# Substitutions in a minibinder against FliS

The target is the flagellar secretion chaperone FliS from Nitrospirota.

Target sequence: MDITQYKKTVLVTTDRVQIVYMLYEGALNHLKIARKKIENGDMISKGQHFSKATLIISELSNVLDMEKGGEISRNLRSLYEYVLQRLLYANLNNDIKAIEDSERVIETLKSGWKEMMEGIKQKQPDNRVRVGA

Starting binder: MSFLKKLKANPSLALFVAFLIVLGYDKDEIKEILKEMGEDIDFTEEELEEFKKEFGKELEARFNQ

All structures and effects on binding here are a model's predictions, plausible perhaps, but not measured.

## Variant 1

Q: In the starting binder, the first reference, F63 on helix 4 rests against target L79, V105, T108 and L109. How does binding shift, if at all, with F to V at position 63?

A: Predicted binding shifts downward, and the binder cannot be placed reliably. Valine is probably too short to cover this largely nonpolar patch.

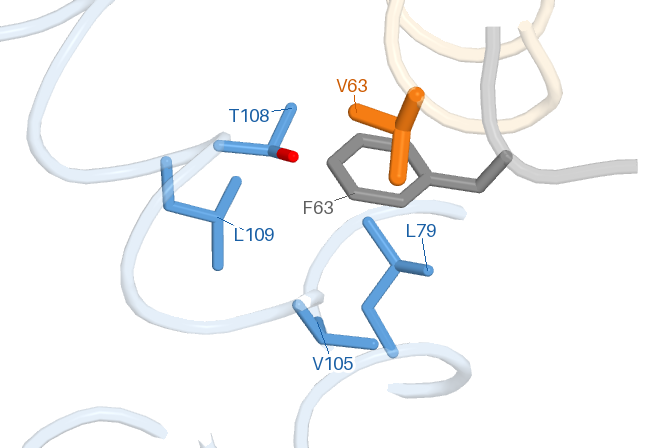
F to V at position 63 beside target L79, V105, T108 and L109, with the old side chain gray, the new one orange and target residues blue. Here and below, any dashes link polar atoms that lie close in one sampled model; the text counts only contacts that most of the models share.

## Variant 2

Q: Binder F19, on helix 2, touches target R16, V17, V20, W113 and M116. Were the binder to carry F to M at position 19, how would it fare?

A: It is predicted to fare worse than the reference, with an uncertain placement. Flexible methionine may fill this site less well than a flat ring.

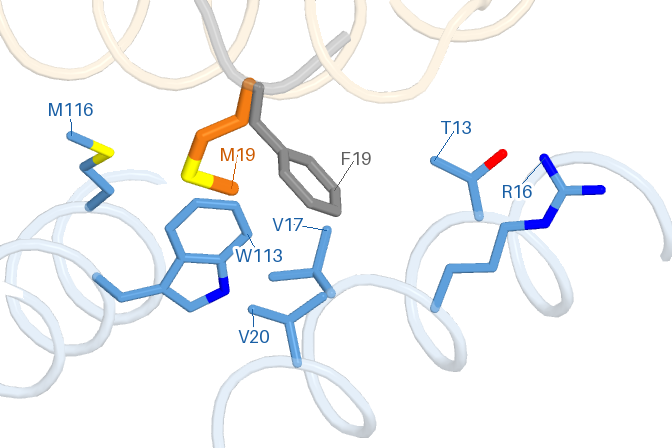
F to M at position 19, with target R16, V17, V20, W113 and M116.

## Variant 3

Q: On binder helix 4, L59 touches target N75 and L76, and E60 lies near the like-charged target E71. Claim: L to H at position 59 with E to T at position 60 improves binding. Agree or disagree?

A: Disagree; modelled binding is worse, and no dependable complex emerges. Polar histidine may suit target L76 poorly, though the two substitutions cannot be judged separately.

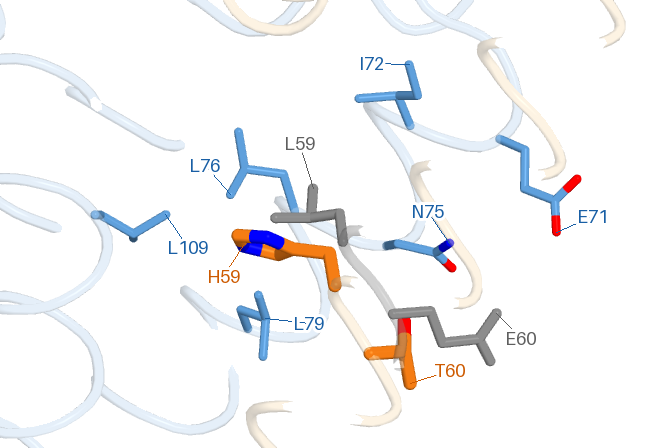
L to H at position 59 and E to T at position 60, with target E71, N75 and L76.

## Variant 4

Q: Binder V22, on helix 2, nestles against target L64, I72 and S73 and shares a backbone hydrogen bond with target D65. Binder F63 covers the patch around target L109. What's the verdict on V to F at position 22 with F to W at position 63?

A: Unfavourable, with weaker predicted binding and no trustworthy placement. Both side chains grow, so either could crowd its site.

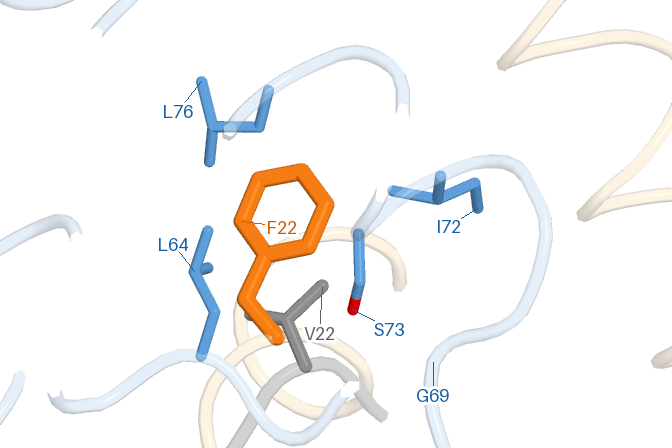
V to F at position 22, with target L64, I72 and S73.

## Variant 5

Q: Binder V22 sits among target L64, I72 and S73. Does V to I at position 22 disrupt association?

A: Yes, predicted association suffers, and the new contacts are uncertain. Even one extra carbon may be awkward to fit in this version of the binder.

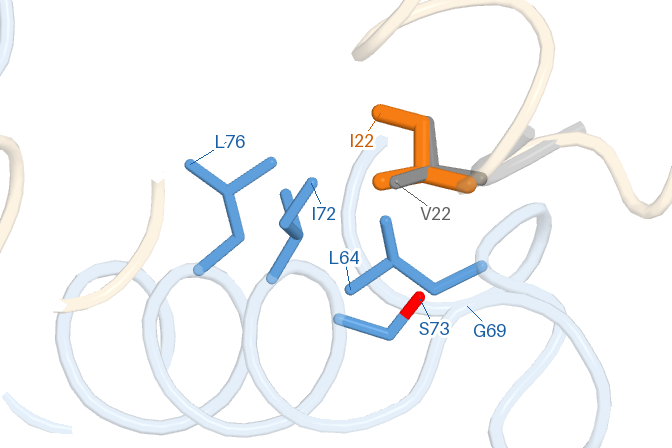
V to I at position 22, with target L64, I72 and S73.

## Variant 6

Q: On binder helix 2, S12 hydrogen-bonds to the backbone of target E115 and touches target G119, while L23 grazes target R16, V63 and D65. How does binding shift with S to A at position 12 plus L to M at position 23?

A: Predicted binding shifts upward, and this variant becomes the reference. A12 loses the hydrogen bond but stays against target G119, while M23 settles onto target R16 and V63. Binder L15, L20 and K52 gain contacts with target E115, T13 and I72, respectively. Alanine's helix preference or methionine's reach could be responsible.

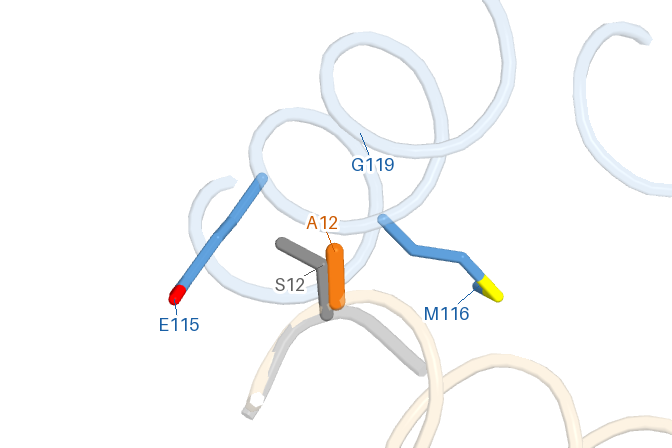
S to A at position 12, with target E115, M116 and G119.

## Variant 7

Q: Binder E36, on helix 3, leans on target V10. Were the binder to carry E to M at position 36, how would it fare?

A: Far worse than the reference, by prediction, with no reliable arrangement. The old contact does not explain this, since methionine should suit a neighbouring valine.

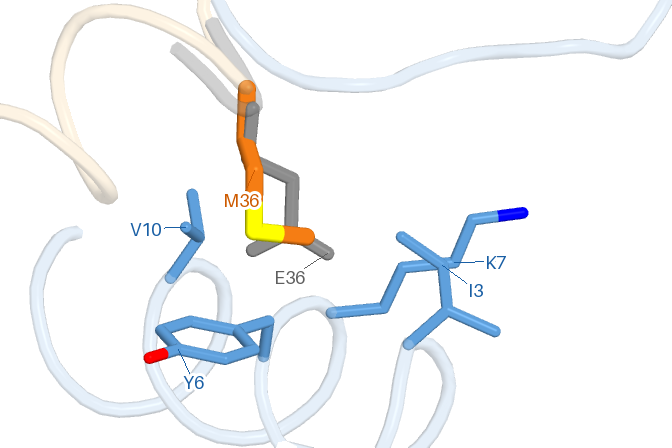
E to M at position 36, with target I3, Y6, K7 and V10.

## Variant 8

Q: On binder helix 4, the G56 backbone hydrogen-bonds to target N75, and F63 meets target L79, V105, T108 and L109. Claim: G to S at position 56 with F to L at position 63 beats the reference. Agree or disagree?

A: Disagree; computed binding is far worse, and the docking is unsettled. Added bulk at 56, the missing ring at 63, or both may be at fault.

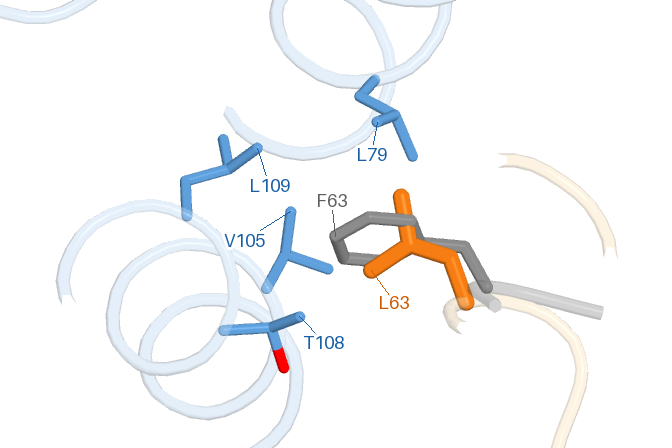
F to L at position 63, with target L79, V105, T108 and L109.

## Variant 9

Q: Binder G56 meets target N75 through its backbone. What's the verdict on G to E at position 56?

A: Strongly unfavourable, with much weaker predicted binding and no credible complex. Glutamate may obstruct the helix's close approach and repel target E71.

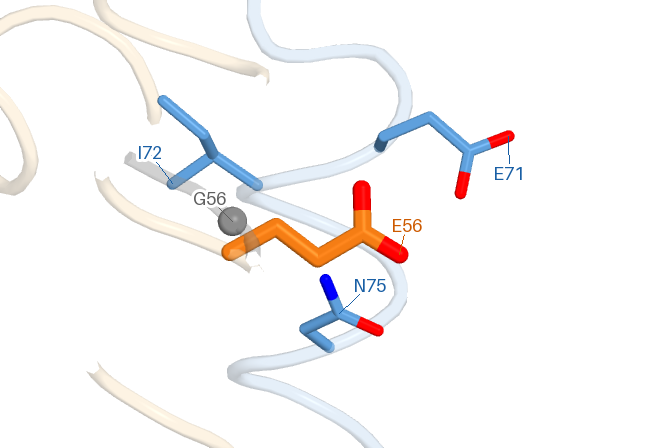
G to E at position 56, with target E71, I72 and N75.

## Variant 10

Q: Binder L20, on helix 2, touches target T13, and binder D26, in a loop, brushes target K68. Does L to P at position 20 with D to A at position 26 disrupt association?

A: Yes, severely in the prediction, which leaves the binder's position unclear. Proline may distort the helix, and alanine removes a possible attraction to target K68, but neither effect is isolated.

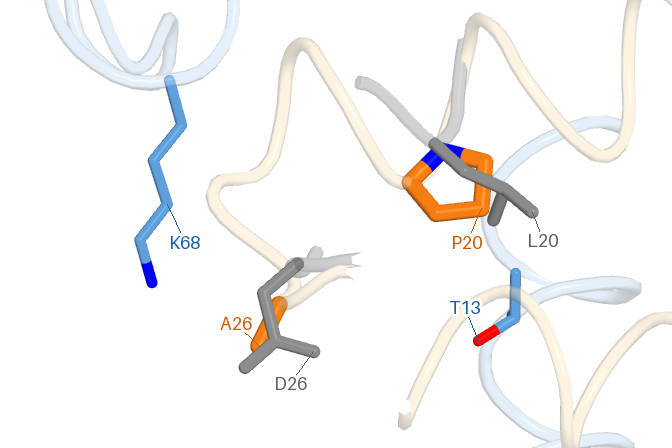
L to P at position 20 and D to A at position 26, with target T13 and K68.

## Variant 11

Q: Binder V22 now reaches target L76 as well as L64, I72 and S73. How does binding shift, if at all, with V to I at position 22 in this reference?

A: Predicted binding stays about level, and valine is retained. I22 keeps target L64, I72 and the backbone bond to D65, but loses S73 and L76. Given variant 5, the binder carrying A12 and M23 seems more tolerant of isoleucine.

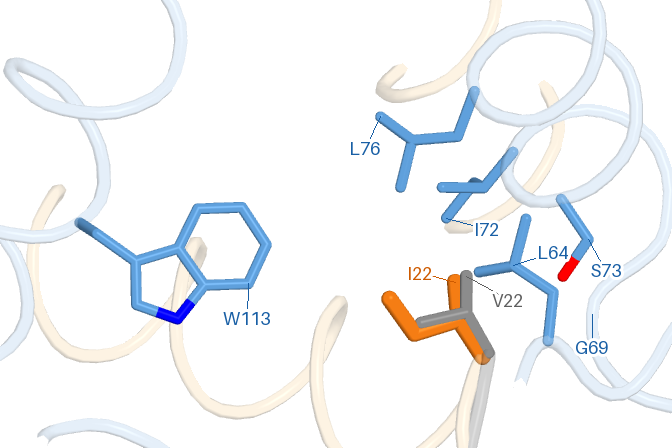
V to I at position 22, with target L64, I72, S73 and L76.

## Variant 12

Q: Binder G56 lies close enough to hydrogen-bond with target N75. Were the binder to carry G to Y at position 56, how would it fare?

A: It is expected to fare far worse than the reference, and its placement is doubtful. Together with the serine and glutamate variants, this suggests little room for a side chain.

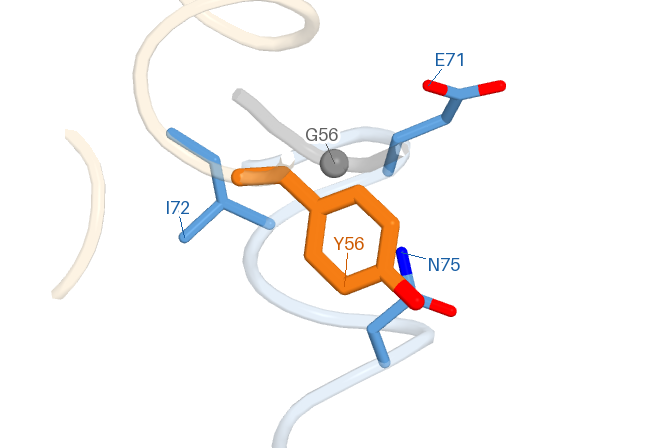
G to Y at position 56, with target E71, I72 and N75.

## Variant 13

Q: Binder F16, on helix 2, lies against target T13, V17, M116 and I120. Claim: F to S at position 16 makes a better binder. Agree or disagree?

A: Disagree; predicted binding is far worse, with no convincing fit. Small, polar serine probably leaves this greasy surface uncovered.

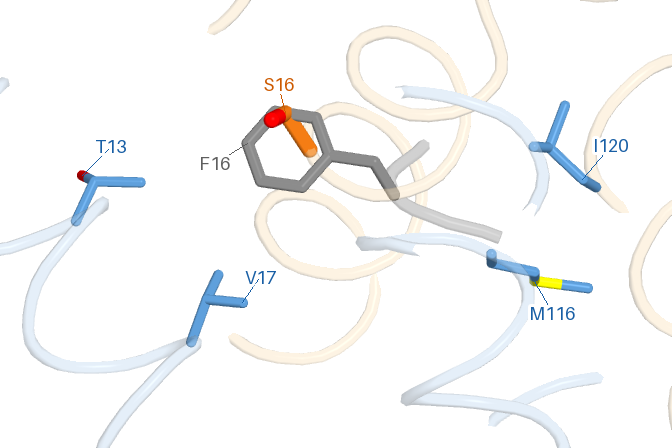
F to S at position 16, with target T13, V17, M116 and I120.

## Variant 14

Q: Binder F16 and F19 both touch target V17 and M116, and reach target I120 and W113, respectively. What's the verdict on F to K at position 16 with F to L at position 19?

A: Very unfavourable: modelled binding falls sharply, and the contacts cannot be trusted. Burying a charge and removing two rings could each contribute.

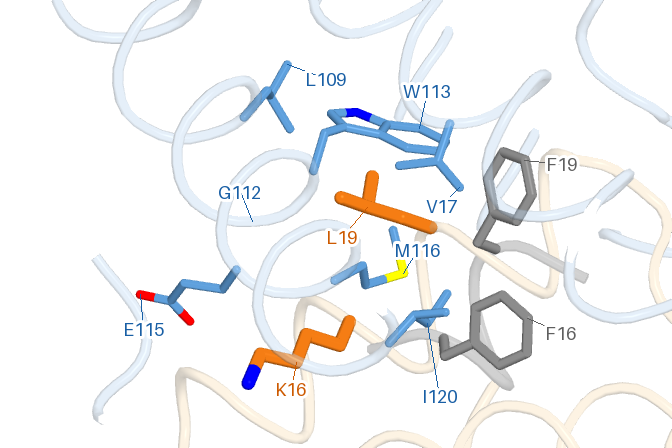
F to K at position 16 and F to L at position 19, with target V17, W113, M116 and I120.

## Variant 15

Q: Binder E60 sits near target E71, which is also negative. Does E to M at position 60 disrupt association?

A: No, predicted association is promoted, and this becomes the reference. M60 lies along target N75 and L79, while binder L59 lets go of N75. The gain plausibly comes from trading charge repulsion for nonpolar contact. Variant 3 also removes the charge, but uses shorter threonine and alters position 59 too.

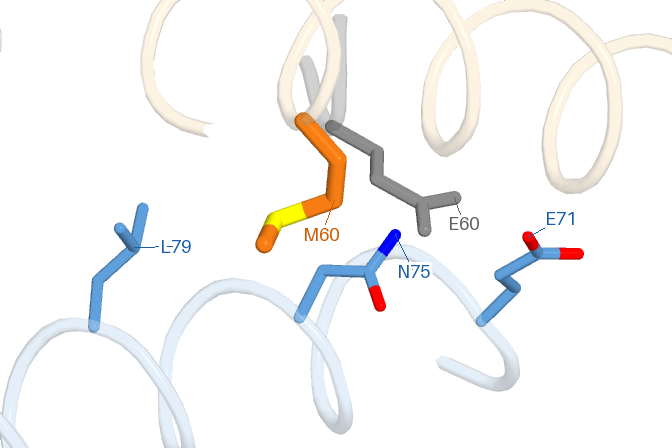
E to M at position 60, with target E71, N75 and L79.

## Variant 16

Q: Binder L59 now rests on target L76. How does binding shift, if at all, with L to W at position 59?

A: Predicted binding shifts steeply downward. W59 only skims target L79 and L109. Binder V22 loses target L76, and binder Y25 loses its hydrogen bond to target T13. The bulky ring probably unsettles the wider interface.

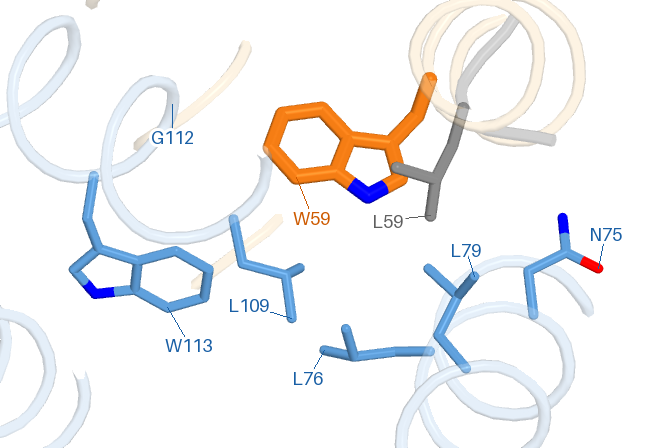
L to W at position 59, with target L76, L79 and L109.

## Variant 17

Q: Binder M37, on helix 3, touches target I120. Were the binder to carry M to W at position 37, how would it fare?

A: Worse than the reference, the model suggests. W37 keeps target I120 and adds K123, but binder I33 parts from target T9. The larger ring may nudge helix 3 out of place.

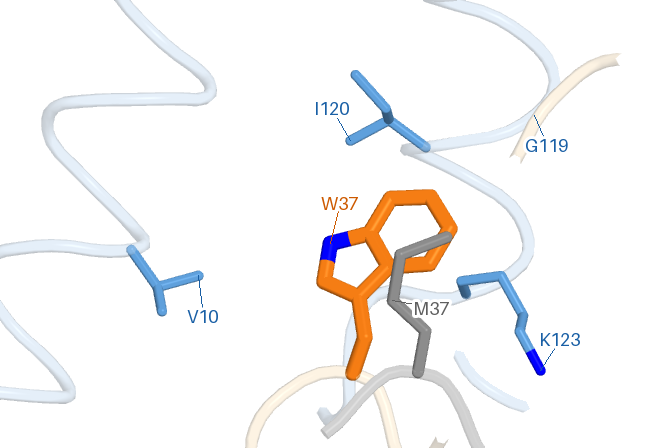
M to W at position 37, with target V10, I120 and K123.

## Variant 18

Q: Binder I21, on helix 2, touches target G69 in a loop. Claim: I to L at position 21 improves on the reference. Agree or disagree?

A: Agree; predicted binding is far better, and the substitution is kept. L21 contacts target K68 and forms a backbone hydrogen bond with target G69. Binder A18, Y25 and D26 gain contacts with target I72, T13 and K68, respectively, although binder G24 loses its backbone bond to K68. Leucine branches farther from the backbone, which may let the helix seat better.

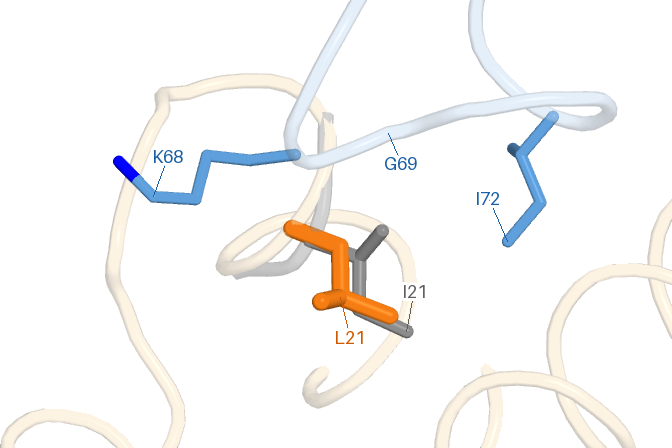
I to L at position 21, with target K68, G69 and I72.

## Variant 19

Q: Binder V22 contacts target L64, I72, S73 and L76, while binder R62, on helix 4, grazes target T108, G112 and E115. What's the verdict on V to A at position 22 with R to K at position 62?

A: Unfavourable, with weaker computed binding. A22 retains only the backbone bond to target D65, K62 just brushes target T108, and binder Y25 no longer rests against target T13. An underfilled site at 22 is plausible, though lysine may contribute.

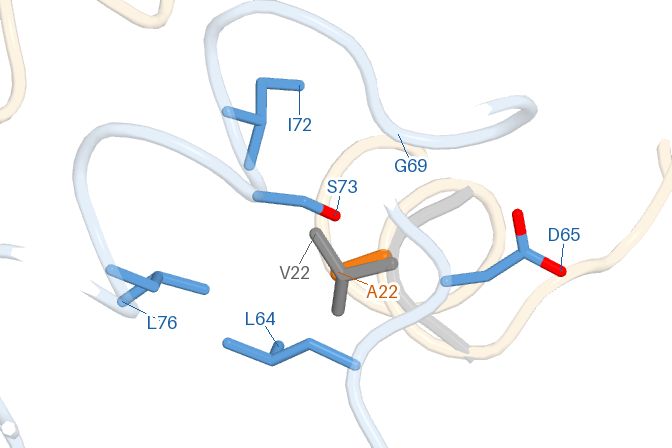
V to A at position 22, with target L64, D65, I72, S73 and L76.

## The resulting design

The best design is variant 18, predicted to bind far better than the start. It carries S to A at position 12, I to L at position 21, L to M at position 23 and E to M at position 60.

Final binder: MSFLKKLKANPALALFVAFLLVMGYDKDEIKEILKEMGEDIDFTEEELEEFKKEFGKELMARFNQ

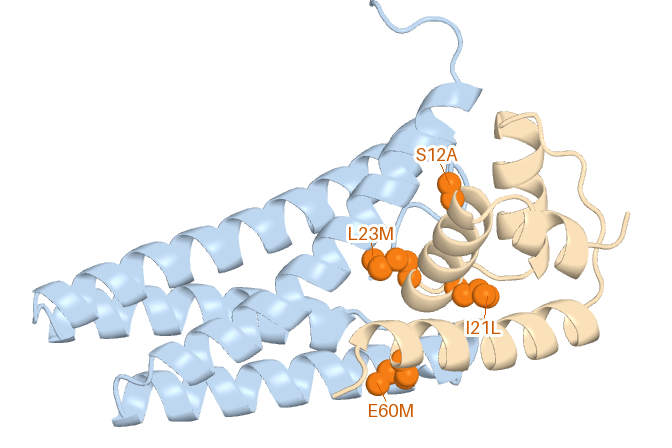
The final complex, with the target pale blue, the binder pale orange and side chains that differ from the start as orange spheres.

## What this target wants

The predictions favor a closely fitted, mostly nonpolar face on binder helices 2 and 4. Phenylalanine suits positions 16 and 19, against target V17 and M116, and position 63, against target L79 and L109. Modest aliphatic side chains, V22 and L59, suit the surface around target L76. Glycine is favored at 56, leucine at 21 and methionine at 60, with A12 and M23 supported only as a pair. On helix 3, E36 and M37 are best retained.

The predictions argue against shrinking the phenylalanines, putting large rings at 37 or 59, or adding a side chain at 56. Less certainly, because the evidence comes from paired substitutions, they also disfavor alanine or phenylalanine at 22 and proline at 20.